# Designing a minibinder for AP complex subunit sigma

The target is AP complex subunit sigma: MQFMLLFSRQGKLRLQKWYVPLSDKEKKKITRELVQTVLARKPKMCSFLEWRDLKIVYKRYASLYFCCAIEDQDNELITLEIIHRYVELLDKYFGSVCELDIIFNFEKAYFILDEFLLGGEVQETSKKNVLKAIEQADLLQEVS

The starting binder is: GPRYRFSAAEIELFADNLLPALRNERQLREHPDEFEAALNQLLALLARRPSPANERRAAVAREQRARARRILREQ

Structure prediction before any mutation:
């Protein structure tokens, strides 16, 4: 996985995670072009598209689009499962996740993602263990 | 390790999402504690990475927090 983007139906970027070294200028250009491309697709189109030399896997959940960029050797169905599991983790933590939950809980949204993925690879598949690790980190942050 | 470390771009994105949302007074009145907590988190992140840009963002965030507190008192 090269990157993950979360954006609104209106195209407002809510979260970005990059696993490849790119300049901020390149990241902004990619983000703008990819958001436009995904949002131009009809609702019934499949969750997969080709963009430049990448495969794009995206899914909409309520008001949020979850968009992953992967290489040719990577599996689109596994990537779609990664999106589903991240949404399930967010739903369990926040209760019916929406855009405002991401806006208010910026650090927590990134922490949930990082506990689930390291370097774009799945590290922990148990939702219970991911949520427990987040809870322990929250306690340490409160003390400090 | 440093898995909670945010890049400058990630902190900028947090500010760009939070501060415009705060201008919606209805959302502010519906989520007063969440906005206050999120603003305090942003200010803490900005303080960890001092720069002229982040000092400007911190000044805007403090102004918006003061504005939000005034609006909530008018209830």
């Amino acid at each position: 996985m090269q990157f993950m983007l979360l954006f609104s139906r209106q195209g407002k970027l809510r979260l970005q995670k990059w696993y490849v070294p790119l300049s901020d200028k390149e990241k902004k250009k990619i983000t703008r072009e990819l958001v436009q491309t995904v949002l131009a697709r009809k609702p019934k189109m499949c969750s997969f598209l080709e963009w430049r030399d990448l495969k794009i896997v995206y899914k909409r959940y309520a008001s949020l689009y979850f968009c992953c960029a992967i290489e040719d050797q990577d599996n689109e169905l596994i990537t779609l499962e990664i999106i589903h599991r991240y949404v399930e983790l967010l739903d369990k933590y926040f209760g019916s996740v929406c855009e405002l939950d991401i806006i208010f809980n910026f650090e927590k949204a990134y922490f949930i993602l990082d506990e689930f993925l390291l370097g774009g690879e799945v590290q922990e598949t148990s939702k219970k263990n991911v949520l427990k690790a987040i809870e322990q980190a929250d306690l340490l942050q409160e003390v400090s | 390790g440093p898995r909670y470390r945010f890049s400058a771009a990630e902190i900028e994105l947090f500010a760009d999402n939070l501060l415009p949302a705060l201008r919606n007074e209805r959302q502010l009145r519906e989520h007063p504690d969440e906005f206050e907590a999120a603003l305090n988190q942003l200010l803490a992140l900005l303080a960890r990475r001092p720069s002229p840009a982040n000092e400007r963002r911190a000044a805007v965030a403090r102004e918006q927090r003061a504005r939000a507190r005034r609006i909530l008192r008018e209830q």

All structures and effects described here are a model's predictions, and none has been verified by measurement.

## E10A, F14W and E34G

Q: Tell me if E10A, F14W and E34G compromise binding.

A: Yes, predicted binding is compromised, so the starting binder remains the parent sequence. In its first helix, W14 keeps contact with target F106 and adds a hydrogen bond to the backbone of I103. But A10 gives up target Y110, and G34, in the third helix, only grazes target F104. Lost packing may outweigh the new bond.

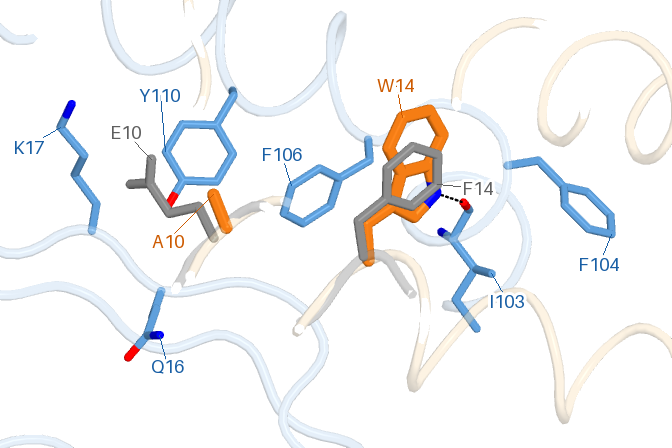
F14W and E10A near target I103, F106 and Y110, with old side chains gray, new ones orange and target residues blue. Only one of the repeated predictions is pictured each time, with dashes for its possible hydrogen bonds; a bond that most other predictions lack is treated as absent in the text.

## F6K and E34Q

Q: State how F6K and E34Q alter the interaction with the target.

A: The modelled interaction is diminished. Binder F6, in the opening loop, lies against target F106, E107 and Y110. K6 forms a salt bridge with E107, as does binder R48, but loses F106, while Q34 still meets target F104. Charge pairing seems a poor substitute for the ring.

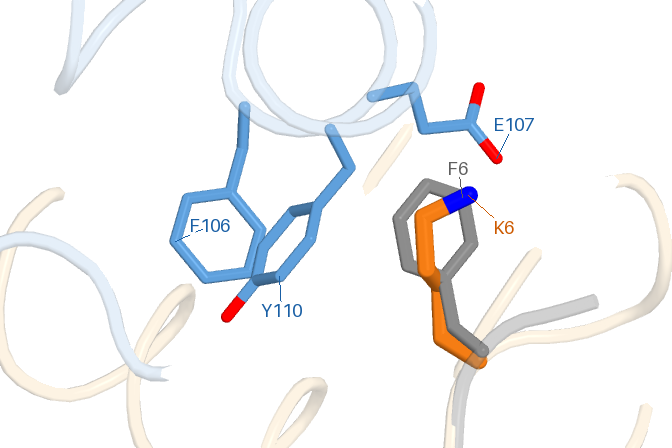
F6K beside target F106, E107 and Y110.

## F6M, N17D and E34Y

Q: If the F6M, N17D, E34Y variant were made, would it lose grip on the target?

A: Yes, its predicted grip would loosen greatly, leaving no reliable placement. Binder N17 normally hydrogen-bonds to the backbone of target L13 and R14. Aspartate lacks its amide hydrogen donor, though the other changes could also be responsible.

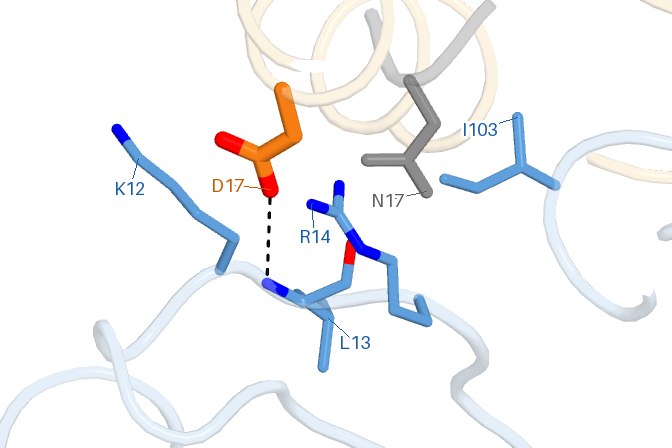
N17D beside target L13, R14 and I103.

## R3L, L18F and E34T

Q: How would R3L, L18F and E34T change the interaction?

A: They are expected to weaken it severely, and the model cannot dock the variant with confidence. Binder R3 has no stable contact here, while L18 rests on target I103 and E34 on target F104. A ring at 18 might crowd the interface.

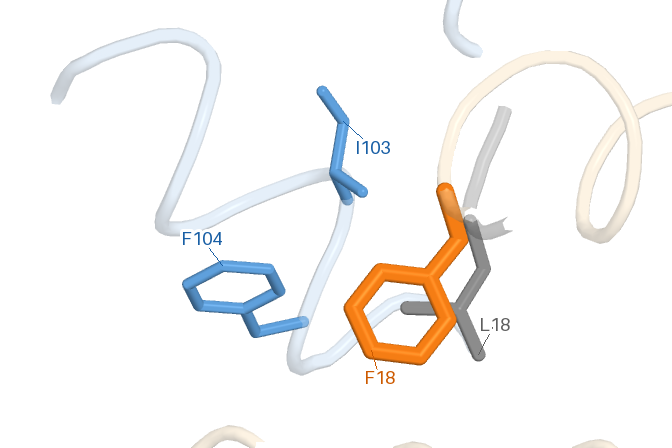
L18F beside target I103 and F104.

## Y4R and Q41V

Q: If Y4R and Q41V were made, would you call the result a stronger or weaker binder?

A: Stronger, by prediction, and this becomes the parent sequence. Binder position 4 leaves target F111 to lie against Y110 and form a salt bridge with D114, despite the nearby positive K17. V41 trades a hydrogen bond to target E107 for packing. The new charge pair plausibly helps, but neither change is tested alone.

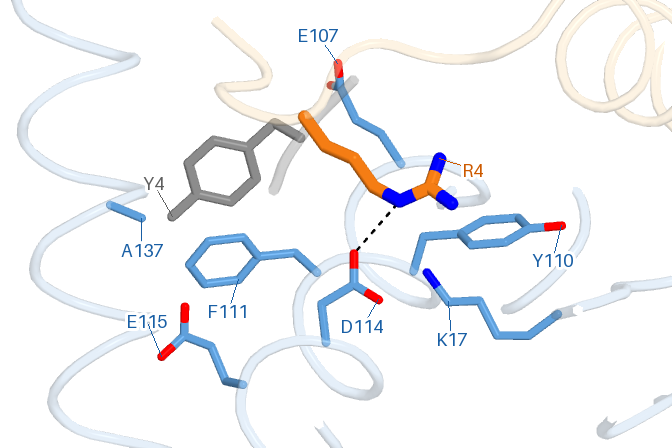
Y4R among target K17, Y110, F111 and D114.

## F14S

Q: Is this binder improved by F14S?

A: It appears so, with a large predicted gain, and S14 is carried forward. Serine still touches target F106. The binder's A9 backbone now hydrogen-bonds to target Q16, and its L18 reaches target F104. Binder E34 no longer sits near the like charge of target D101, though Q27 and H31 lose some packing. Removing the ring probably lets the first helix seat better.

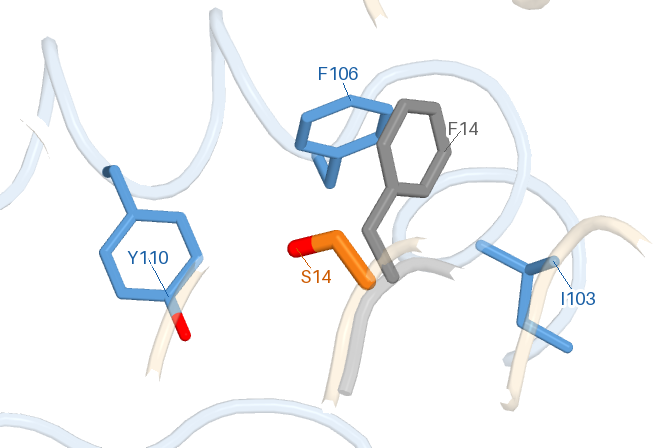
F14S near target I103, F106 and Y110.

## A21L, A37G and A44E

Q: Tell me if A21L, A37G and A44E compromise binding.

A: They don't; they strengthen it in the model, and all join the parent sequence. Binder A21 touches target F104, whereas the longer L21 covers I103 too, and binder H31 and E34 return to F104. Positions 37 and 44 make no lasting contact, so fuller coverage of this hydrophobic patch is the likeliest explanation.

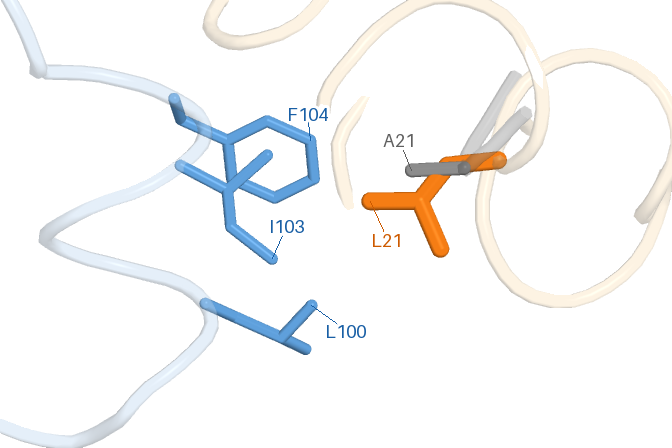
A21L beside target L100, I103 and F104.

## R23E

Q: State how R23E alters the interaction with the target.

A: It leaves the predicted interaction essentially unaltered and is not kept. Neither residue at this first-helix position engages the target, which may explain why reversing the charge matters so little.

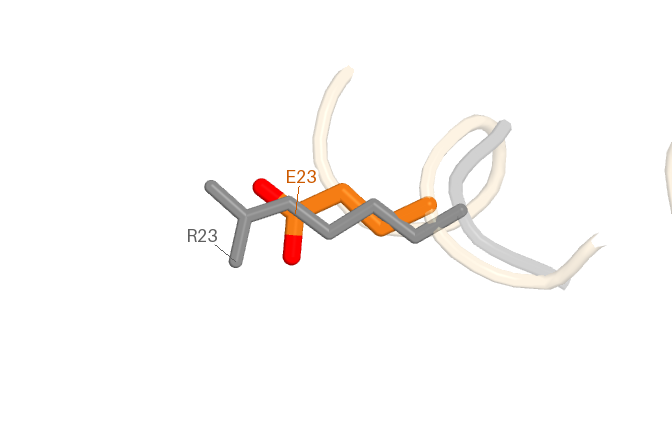
R23E, with no target residue close enough to draw.

## P2L and L28V

Q: If the P2L, L28V variant were made, would it lose grip on the target?

A: No, its computed grip stays about the same, and the parent sequence stands. Binder L2 rests on target E107 as proline does, and position 28, in the second helix, has no consistent contact either way.

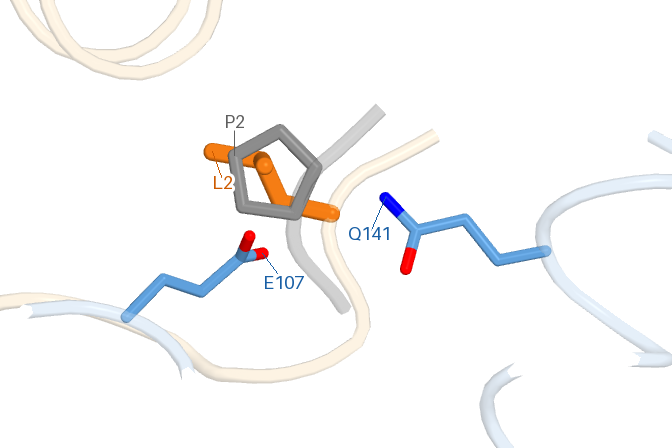
P2L near target E107 and Q141.

## G1S, P2L and Q27L

Q: How would G1S, P2L and Q27L change the interaction?

A: They would weaken it sharply in the model, and the binder docks differently. Its first residue loses a backbone hydrogen bond to target Q141, L2 moves to a patch around target Y61, L64 and F66, and position 27 goes from brushing target L100 to lying on F106 and E107. The added leucines may encourage a competing arrangement, although P2L is tolerated alongside L28V.

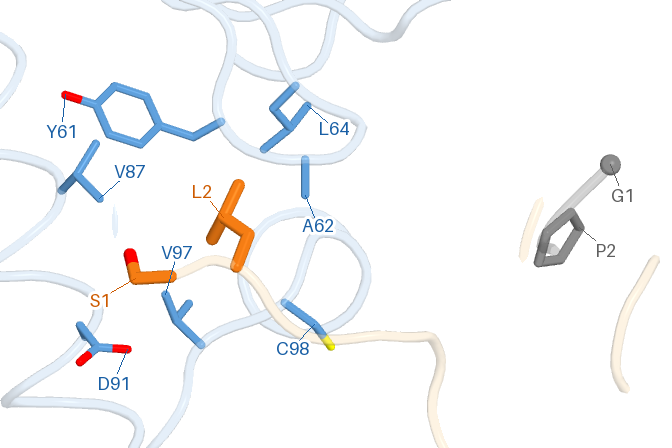
P2L and G1S near target Y61, L64 and V97, with the old binder laid onto the new pose.

## P2L, L46V and A68V

Q: With P2L, L46V and A68V, would you call the result a stronger or weaker binder?

A: Stronger, the model suggests, and all enter the parent sequence. Binder L2 only skims target E107 and Q141, and neither valine holds a target contact. However, binder R3 gains a salt bridge with target E107 and packs against K108 and A137. The benefit seems indirect, and cannot be assigned to one change.

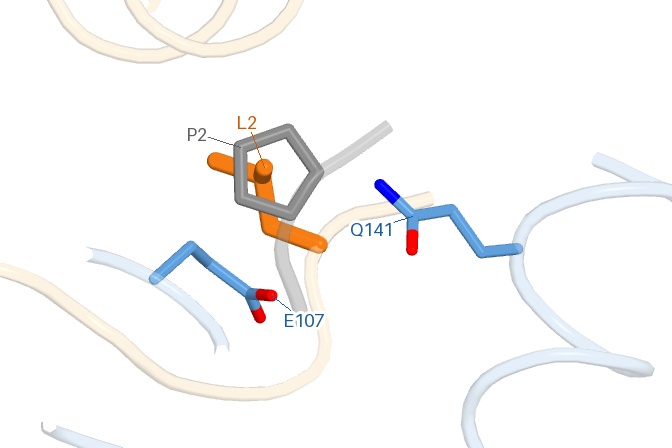
P2L beside target E107 and Q141.

## A9Y, S14W and V41Y

Q: Is this binder improved by A9Y, S14W and V41Y?

A: It appears not; predicted binding worsens greatly. Y9 spreads across target Q16, D24, K27 and K28 but loses the backbone bond to Q16. W14 bonds to the backbone of target I103, and Y41 bonds to target E107 while leaving F106. Binder R3 loses much of its hold. Extra bulk may unseat the binder, consistent with serine's advantage at 14.

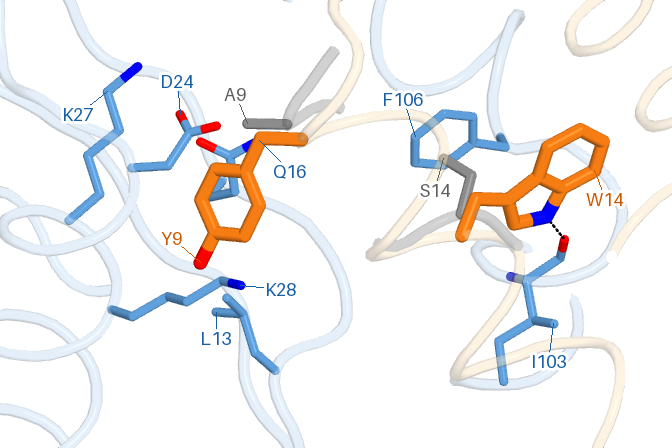
A9Y and S14W near target Q16, K28, I103 and F106.

## G1E, R4W and E12L

Q: Tell me if G1E, R4W and E12L compromise binding.

A: Yes, predicted binding is badly compromised, with no trustworthy pose. In the parent sequence, G1's backbone bonds to target S144, R4 pairs with target D114, and E12 with target K28. Tryptophan and leucine cannot form those salt bridges, which may explain the loss.

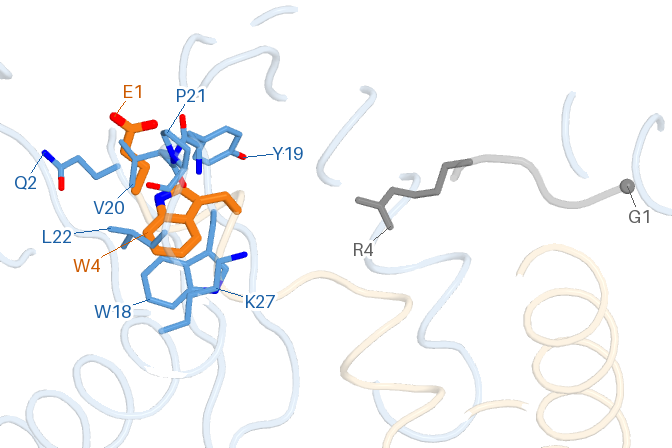
R4W and G1E near target W18, Y19 and V20, with the variant laid onto the parent's pose.

## R3H, L13Y and N17W

Q: State how R3H, L13Y and N17W alter the interaction with the target.

A: The computed interaction is greatly diminished, and the binder's position becomes uncertain. Histidine lacks the reach and dependable charge with which R3 pairs with target E107 and D138. Binder L13 and N17 normally fit along the target's L13 to Q16 stretch, where large rings may not find room.

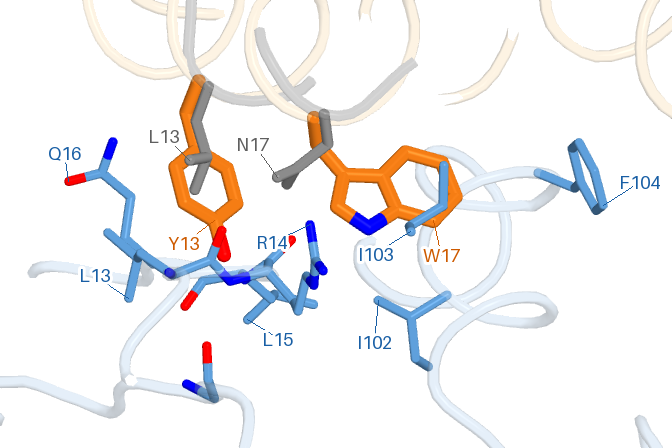
L13Y and N17W near target L13, R14, L15 and Q16, with the variant laid onto the parent's pose.

## R3E, F6W and L13N

Q: If the R3E, F6W, L13N variant were made, would it lose grip on the target?

A: Yes, its expected grip would loosen greatly. Binder E3 forfeits the salt bridges to target E107 and D138, whose charge it now shares. N13 gains a hydrogen bond to the backbone of target L13 but stops covering R14 to Q16. W6 keeps the partners of F6, so the other changes seem likelier causes.

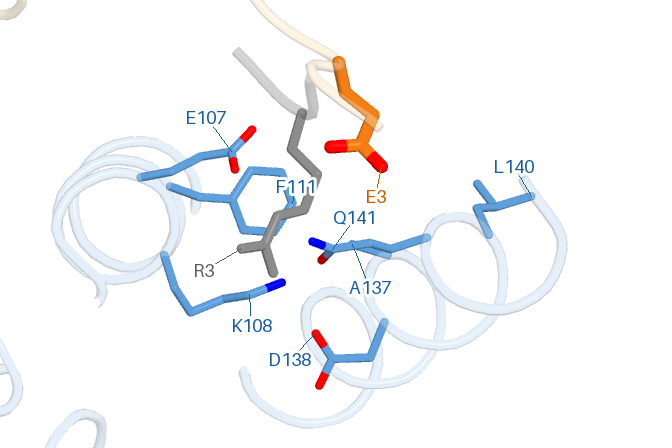
R3E among target E107, K108, F111 and D138.

## L13H, L18W and L42M

Q: How would L13H, L18W and L42M change the interaction?

A: They are predicted to weaken it drastically, with the binder in another pose. H13 no longer holds the target strand. W18 leaves target I103, keeping F104 and bonding to its backbone, while position 42 moves from grazing target F106 to touching F104. The leucines at 13 and 18 may be needed to keep the helix aligned.

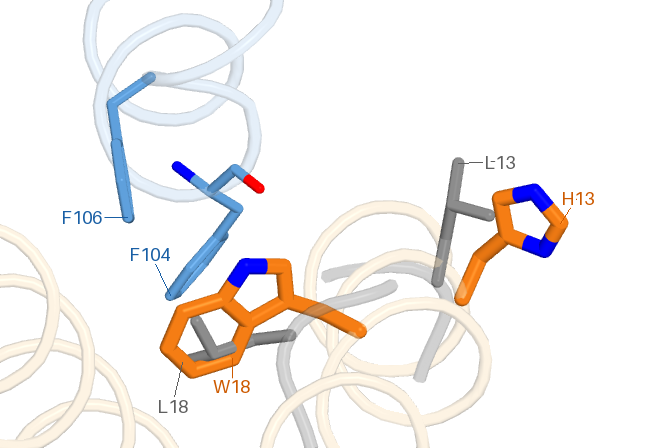
L13H and L18W with target F104 and F106, the old binder laid onto the new pose.

## E10V, L21Q and F35W

Q: With E10V, L21Q and F35W, would you call the result a stronger or weaker binder?

A: Much weaker, by prediction. V10 still meets target Y110, and Q21 and W35 still meet target F104, but the binder shifts and its R3 loses contacts with target E107 and K108. Polar glutamine may suit the hydrophobic patch poorly, though the local contacts do not explain so large a drop.

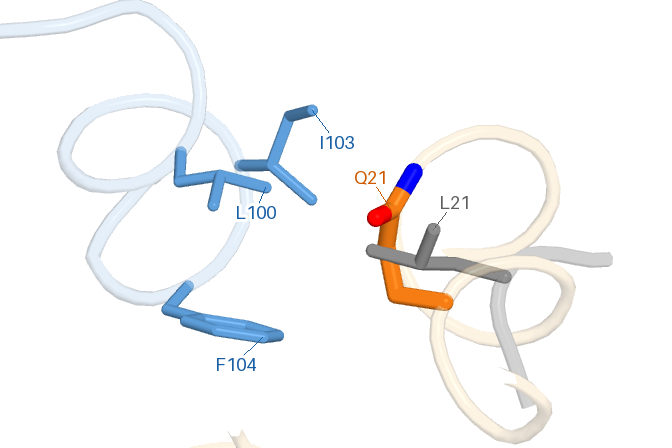
L21Q beside target L100, I103 and F104.

## What this target wants

The best design carries P2L, Y4R, F14S, A21L, A37G, Q41V, A44E, L46V and A68V. It has a confidently modelled interface and is predicted to bind far better than the start.

Its sequence is: GLRRRFSAAEIELSADNLLPLLRNERQLREHPDEFEGALNVLLELVARRPSPANERRAAVAREQRARVRRILREQ

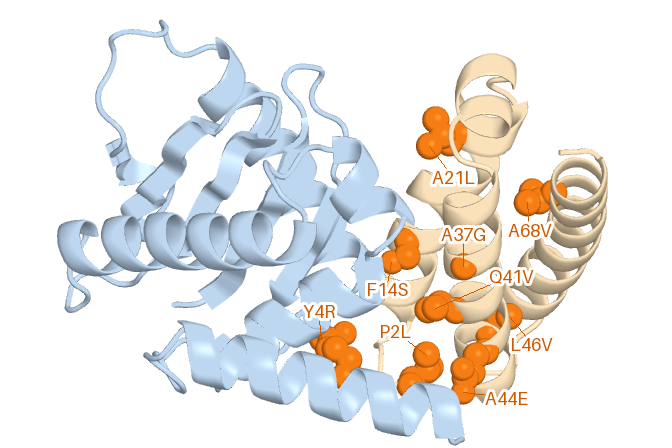
The final complex, with the target pale blue, the binder pale orange and changed side chains as orange spheres.

The predictions favor hydrophobic coverage of target I103, F104, F106 and Y110. The binder supplies an aromatic ring at 6, leucines at 18 and 21, and F35, V41 and L45 from its third helix. Along the target strand, they favor binder L13 for packing and N17 for backbone hydrogen bonds. Around this core they favor complementary charges: binder R3 for target E107 and D138, R4 for target D114, and E12 for target K28.

The clearest preference, isolated by a single change, is for small serine over phenylalanine at binder position 14. Less certainly, because the changes come in groups, the predictions disfavor large rings at 9, 13, 14, 17 and 18, polar replacements for L13 or L21, and removing the salt bridges. New hydrogen bonds repeatedly fail to rescue variants that lose packing elsewhere.